# Editing a nanobody against a Rhizobium ACT domain protein

A lysine, with its long, positively charged side chain, stands on a strand near the start of the target, an ACT domain-containing protein from Rhizobium ruizarguesonis. The binder is a nanobody (VHH) of 125 residues. Every structure and binding outcome here is a computational estimate, and none has been measured.

Target sequence: MVGVILKRQHGEYAIAQLPVLSPIPSWCDGDGFVSVSRGADELSVICLKNRVPARVTSEGDWACFKLEGPISPNESGSIHSIVGQVAENGIEVFVVSTFGGEYIFVRNRDAAASIDCLMAAGHHVT

Starting binder sequence: EVQLVESGGGLVQPGGSLRLSCAASGVTLRVIIAGWFRQAPGKGREFVATHLRGGGIDRTNYADSVKGRFTISRDNAGNSVYLQMNSLRAEDTAVYYCLFVLDGPRPSDPLEQYWGQGTQVTVSS

Computed backbone of the complex, before any changes:
């Protein structure tokens, strides 16, 4: 099996919750990954934790890994298998997919264990 | 420009040993992953071994079919990778390709993959 390459992104991330009709906050923009999702019931923001104001409801200390793609051009690992391997080891995980790729989030305290289980499954984490 | 040069392939009897080498040419490189893949006739290219260097920790991965028989290593400078192949079997016959994965020049740049041209390993009586 040919695995994928995951690149750990610098910093700690938070997922913040705002009222659904809130304007997109200017504080979320900056370096690193930024995701803004407006659903039926909330505006959800993912960005570096240090940009989230203290009064905003958020869950912090997420480590971020960017999926850099497969090592072999003939084969690819799927985001489903990567998430499955992490989750099967009892690690809380979520994914944000973009046009250009996928970002995988685990609790910062679980980052080392996540790296170990992904590498044991044949993936590469840099 | 990065060029990879493999060497050490050849004809060997079952049970024998070979050592493959792959060197990158060019200026100082930040090689994150170095590895070996192989392709037997009529088959796709398959994973053999990789060596990851990052965060002060080195990690190796092997295909199940080669565990205990093959050993990957890198020199301290990180521009060369080696594959020690012991207890060779007929099914190890393939063209072996080395792979280097480099970090891009800027943090936002994608990783860059470079492949060698391959070296033939033939295990036959």
């Amino acid at each position: 099996m040919v695995g994928v390459i995951l690149k750990r992104q610098h910093g700690e991330y938070a997922i913040a919750q705002l009222p659904v009709l809130s304007p997109i906050p200017s504080w979320c923009d900056g370096d690193g990954f930024v995701s803004v999702s407006r659903g039926a019931d909330e505006l959800s923001v993912i960005c570096l934790k240090n940009r989230v104001p203290a009064r905003v409801t958020s869950e912090g200390d997420w480590a971020c890994f960017k999926l850099e793609g497969p090592i072999s051009p003939n084969e690819s690992g799927s985001i489903h298998s990567i998430v499955g391997q992490v989750a099967e080891n009892g690690i809380e995980v979520f994914v944000v997919s973009t046009f250009g790729g996928e970002y995988i989030f685990v609790r910062n305290r679980d980052a080392a264990a996540s790296i170990d289980c992904l590498m044991a499954a044949g993936h590469h984490v840099t | 420009e990065v060029q990879l040069v493999e060497s050490g392939g050849g004809l060997v009897q079952p049970g024998g040993s070979l050592r493959l080498s792959c060197a990158a040419s060019g200026v100082t490189l930040r090689v994150i992953i170095a590895g070996w893949f192989r392709q037997a006739p009529g088959k796709g290219r398959e994973f053999v071994a990789t060596h990851l260097r990052g965060g002060g920790i080195d990690r190796t991965n092997y295909a199940d079919s080669v565990k205990g028989r093959f050993t990957i290593s890198r020199d301290n400078a990180g521009n060369s990778v080696y594959l020690q192949m012991n207890s060779l079997r007929a099914e190890d016959t393939a063209v072996y390709y080395c792979l280097f994965v480099l970090d891009g020049p800027r943090p936002s740049d994608p990783l860059e993959q470079y492949w060698g041209q391959g070296t033939q390993v033939t295990v036959s009586s």

Residues are numbered sequentially along each chain, without an antibody numbering scheme. Each variant edits the binder and is compared with the baseline, the best design up to that point. The first baseline is the starting nanobody, which cannot be placed reliably on the target.

## CDR2 and CDR3

Does Asp58→Val raise predicted binding? It doesn't; binding is about flat. This CDR2 edit trades a negative charge for a small hydrophobic branch. Neither version docks convincingly, so there are no contacts to interpret, and the edit is dropped.

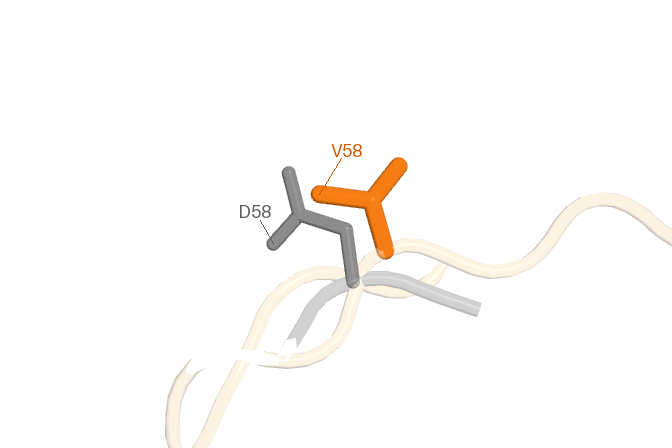
Asp58→Val, with no target residue near enough to draw; in the close-ups, old side chains are gray, new ones orange and target residues blue. The close-ups each come from a single predicted structure, whose polar contacts are dashed; a bond that most other predictions lack is treated as absent in the text.

After Gln113→Ala, is the binder expected to hold the target more or less avidly? Less avidly, it seems. Alanine removes this CDR3 residue's reach and its hydrogen-bonding amide. Either might matter, but the placement is uncertain before and after. Gln113 stays.

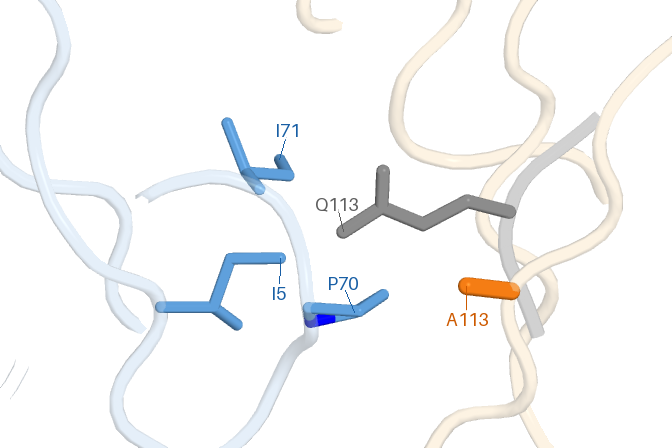
Gln113→Ala, with target Ile5, Pro70 and Ile71.

In which direction does Arg59→Leu + Leu111→Ile push predicted binding? Downward. The first edit removes a positive charge from CDR2, and the second moves a side-chain branch closer to the CDR3 backbone. With no dependable model of either complex, contacts cannot say which is responsible. Neither is kept.

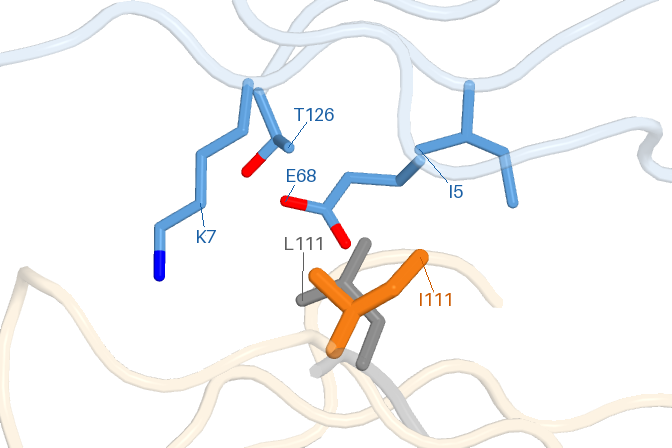
Leu111→Ile, with target Ile5, Lys7, Glu68 and Thr126.

What's the computed verdict on Gln113→His? Unfavorable: weaker binding. Histidine can still form hydrogen bonds, but its ring is less flexible than glutamine's chain. The docking remains unresolved, leaving the cause open and the baseline unchanged.

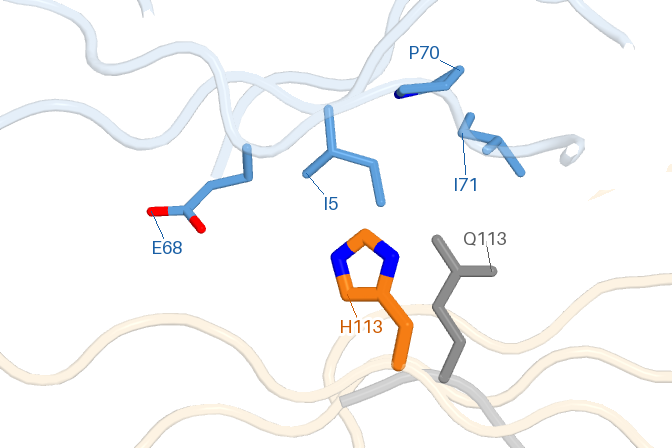
Gln113→His, with target Ile5, Glu68, Pro70 and Ile71.

## CDR1 and CDR2

What's the verdict on Arg30→Asp + Leu52→Phe? Neutral, with predicted binding about the same. Reversing a charge in CDR1 and adding an aromatic ring in CDR2 still leaves the nanobody without a settled position. Both edits are set aside.

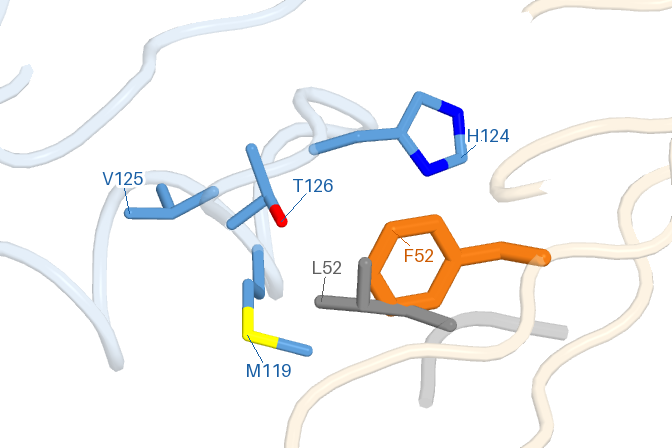
Leu52→Phe, with target Met119, His124, Val125 and Thr126.

Is Ile32→Val + Gly54→Val expected to improve, impair or maintain binding? It likely improves it. The binder now takes up a credible position, with Val32 in CDR1 and Val54 in CDR2 both resting against Thr126, the target's last residue. Threonine has a methyl group that suits such small hydrophobic neighbors, and replacing glycine may also stiffen CDR2. The two edits arrive together, so they share the credit, and both enter the baseline.

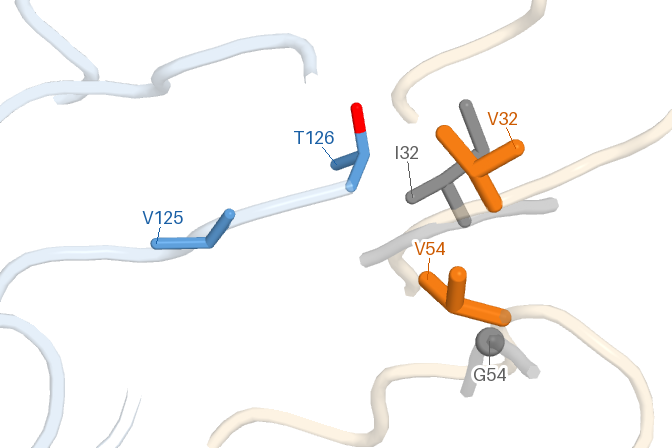
Ile32→Val + Gly54→Val, with target Val125 and Thr126.

## Along CDR3

Does Arg106→Met raise predicted binding? It doesn't; binding holds roughly level. Arginine and methionine alike only graze target Lys7. Removing a positive charge near a lysine might seem helpful, but this position is probably too peripheral to matter much. Binder Gln113 also settles against target Ile71, with no evident benefit. Arg106 stays.

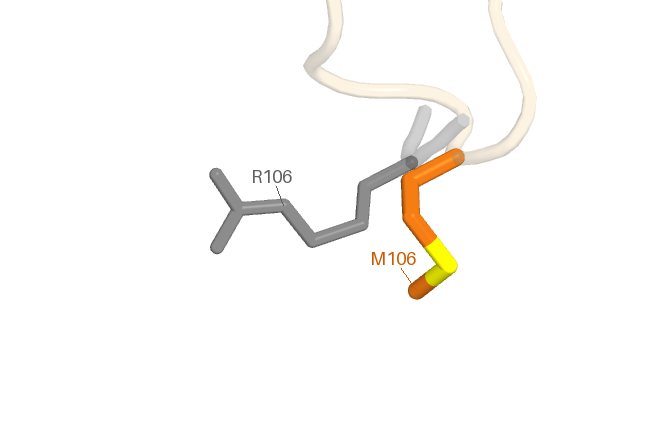
Arg106→Met, with no target residue near enough to draw.

After Leu99→Gly + Leu111→Gly, is binding modelled as more or less avid? Less avid, it seems. In the baseline, binder Leu99 just brushes target Ile71, while Leu111 lies against target Ile5, Lys7 and Glu68 and forms a backbone hydrogen bond to Glu68. With the glycines, the complex can no longer be placed reliably. Lost hydrophobic surface and a floppier loop are both plausible causes. Leu111 has more contact to lose, but it is not tested alone. Both leucines stay.

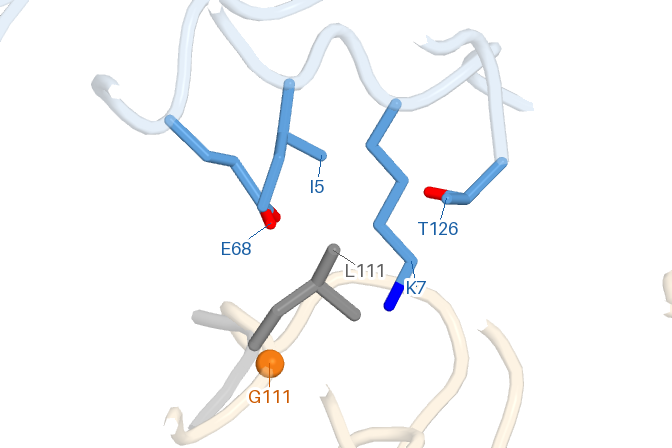
Leu111→Gly, with target Ile5, Lys7, Glu68 and Thr126.

In which direction does Val101→Ile push predicted binding? Nowhere much; it stays put. Binder Val101 leans on target Ile5, whereas the slightly larger isoleucine leans on target Ile71. One hydrophobic contact appears to replace another of similar worth, and the baseline keeps valine.

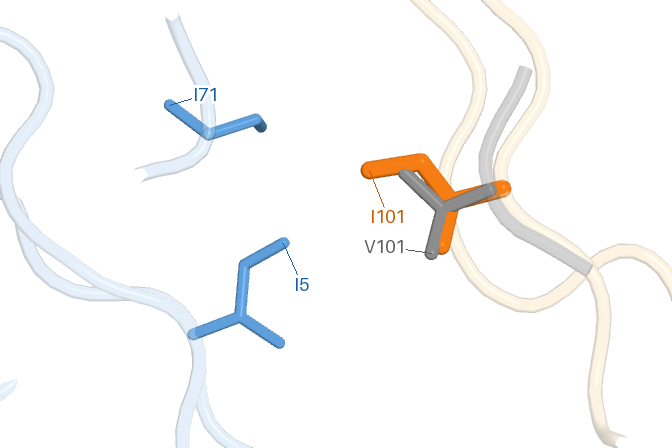
Val101→Ile, with target Ile5 and Ile71.

What's the computed verdict on Ser108→Asp? Favorable: much stronger binding. The serine has no lasting contact with the target. Aspartate nestles against the target loop at Gln9 and His10, hydrogen-bonding to both the backbone and the side chain of His10. Its carboxylate reaches farther than serine's hydroxyl and is a strong hydrogen-bond acceptor, which probably lets it anchor this part of CDR3. Elsewhere, binder Leu99 sits more firmly on target Ile71. Asp108 joins the baseline.

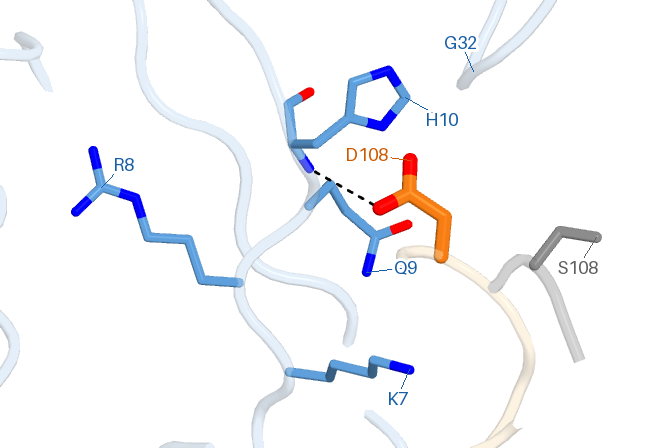
Ser108→Asp, with target Lys7, Arg8, Gln9, His10 and Gly32.

## CDR1 and CDR3

What's the verdict on Ile33→Val + Asp103→Gln? Unfavorable, with far weaker predicted binding. In the baseline, Ile33 of CDR1 fits against target Ile5, Ile71, His124 and Thr126, and Asp103 of CDR3 forms a salt bridge with target Lys7. The variant shortens the hydrophobic side chain and removes the charge, and the binder loses its defined position. Either change could be responsible, and neither is kept.

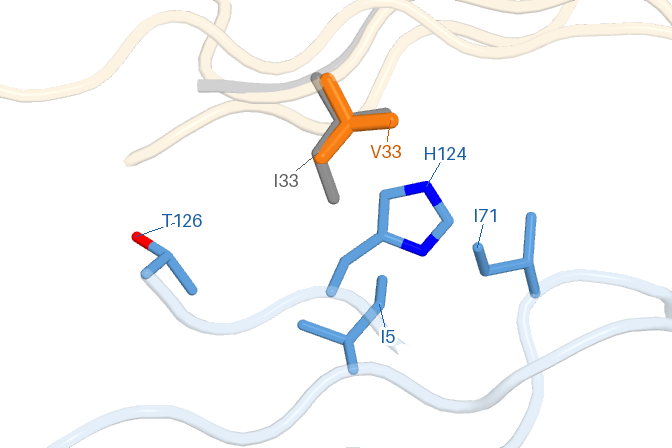
Ile33→Val, with target Ile5, Ile71, His124 and Thr126.

Is Asp108→Gly expected to improve, impair or maintain binding? It likely impairs it, and severely. Glycine gives up the contact with target Gln9 and the hydrogen bonds to His10, managing only a faint touch on Lys7. Since serine and glycine both fall far short of aspartate, the carboxylate's hold on this loop is the likely explanation. Asp108 stays.

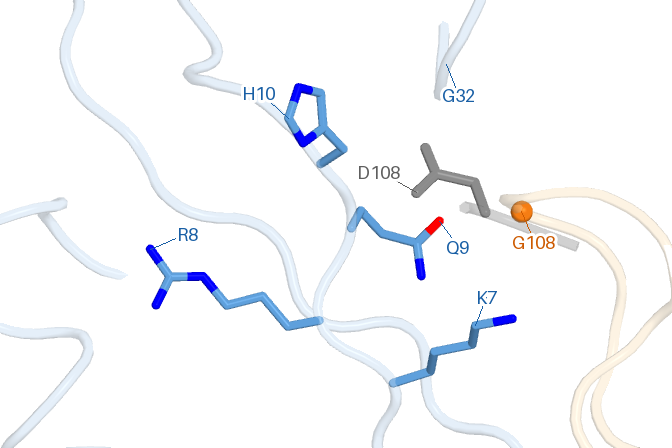
Asp108→Gly, with target Lys7, Arg8, Gln9, His10 and Gly32.

Does Ile33→Ala + Asp103→Asn raise predicted binding? It doesn't; it lowers it sharply, and the docking again becomes uncertain. Asparagine keeps aspartate's shape but cannot form a salt bridge with target Lys7. Alanine removes most of the side chain that met target Ile5, Ile71, His124 and Thr126. The same two positions change together again, so their effects remain entangled. The baseline stands.

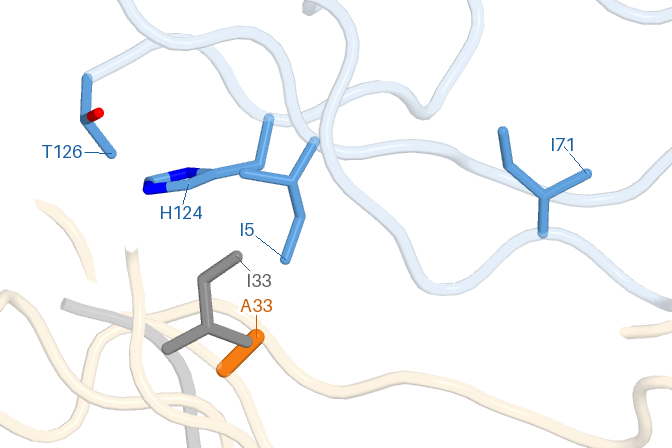
Ile33→Ala, with target Ile5, Ile71, His124 and Thr126.

After Asp103→Tyr + Gln113→Tyr, is the binder expected to hold on more or less avidly? Less avidly, it seems. Tyr103 abandons the salt bridge with target Lys7 and rests on Thr126. Tyr113 lies against target Ile5, where glutamine only skimmed Ile5, Pro70 and Ile71.

Binder Phe37 gains contact with target Pro73, but binder Val101 leaves target Ile5. The backbone hydrogen bonds from binder Asp109 to target Lys7 and from binder Leu111 to target Glu68 also disappear. The bulky rings may shift CDR3 out of place, at a cost the new contacts do not repay. Both edits are dropped.

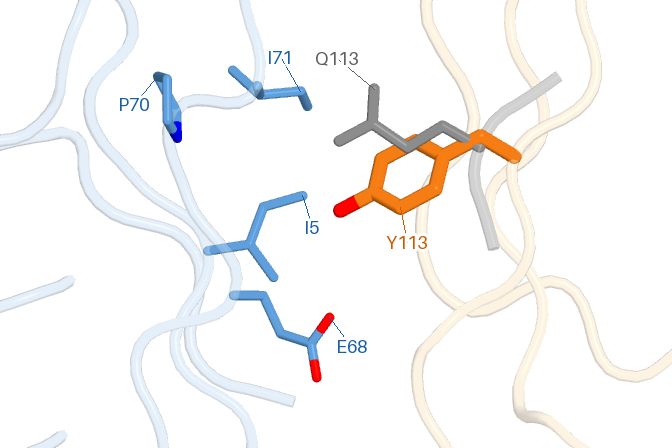
Gln113→Tyr, with target Ile5, Glu68, Pro70 and Ile71.

In which direction does Gln113→Arg push predicted binding? Upward. In place of glutamine's glancing contacts, arginine hydrogen-bonds to the backbone of target Glu68 and Pro70. Its long, flexible chain ends in a group rich in hydrogen-bond donors, well suited to backbone carbonyls. Alanine, histidine and tyrosine lack that combination, although the first two were tried on an earlier baseline and tyrosine came with another edit. Arg113 is kept.

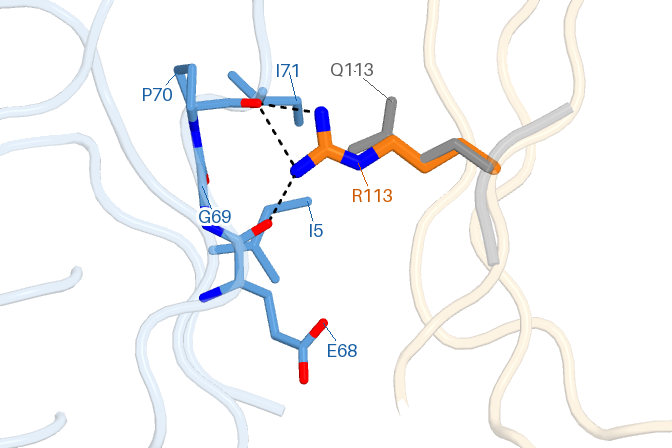
Gln113→Arg, with target Ile5, Glu68, Gly69, Pro70 and Ile71.

## The whole interface

The best design overall carries Ile32→Val + Gly54→Val + Ser108→Asp + Gln113→Arg. It is predicted to bind far better than the starting nanobody, and its interface is modelled with confidence.

Final binder sequence: EVQLVESGGGLVQPGGSLRLSCAASGVTLRVVIAGWFRQAPGKGREFVATHLRVGGIDRTNYADSVKGRFTISRDNAGNSVYLQMNSLRAEDTAVYYCLFVLDGPRPDDPLERYWGQGTQVTVSS

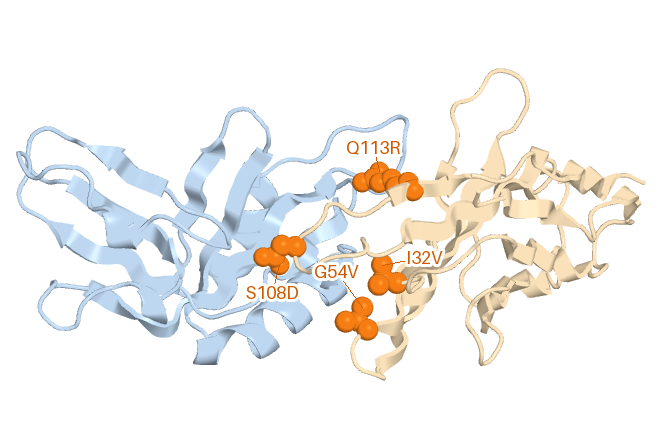
The final complex, with the target pale blue, the binder pale orange and the side chains that differ from the start as orange spheres.

The predictions most clearly favor two polar anchors in CDR3, each supported by single edits. One is aspartate at binder position 108, accepting hydrogen bonds from target His10. The other is arginine at 113, donating them to the backbone of target Glu68 and Pro70. Paired edits also support keeping binder Asp103 opposite target Lys7.

For packing, the models favor aliphatic side chains. Binder Val32 and Val54 meet target Thr126, and Ile33 spans target Ile5, His124 and Thr126. Binder Leu99 covers target Ile71, Leu111 lies along target Lys7 and Glu68, and position 101 accepts valine or isoleucine.

Other modelled contacts are not tested individually. Binder Arg59 forms a salt bridge with target Asp116 and joins Leu52 against target Met119, while binder Thr50 and Asn61 hydrogen-bond to target His124. Framework residues Phe37, Arg45 and Trp115 gather around target Pro73.

The predictions argue against serine or glycine at binder position 108, and against alanine or histidine at 113. They also disfavor stripping both CDR3 leucines to glycine, placing tyrosines at both 103 and 113, and shrinking Ile33 while neutralizing Asp103.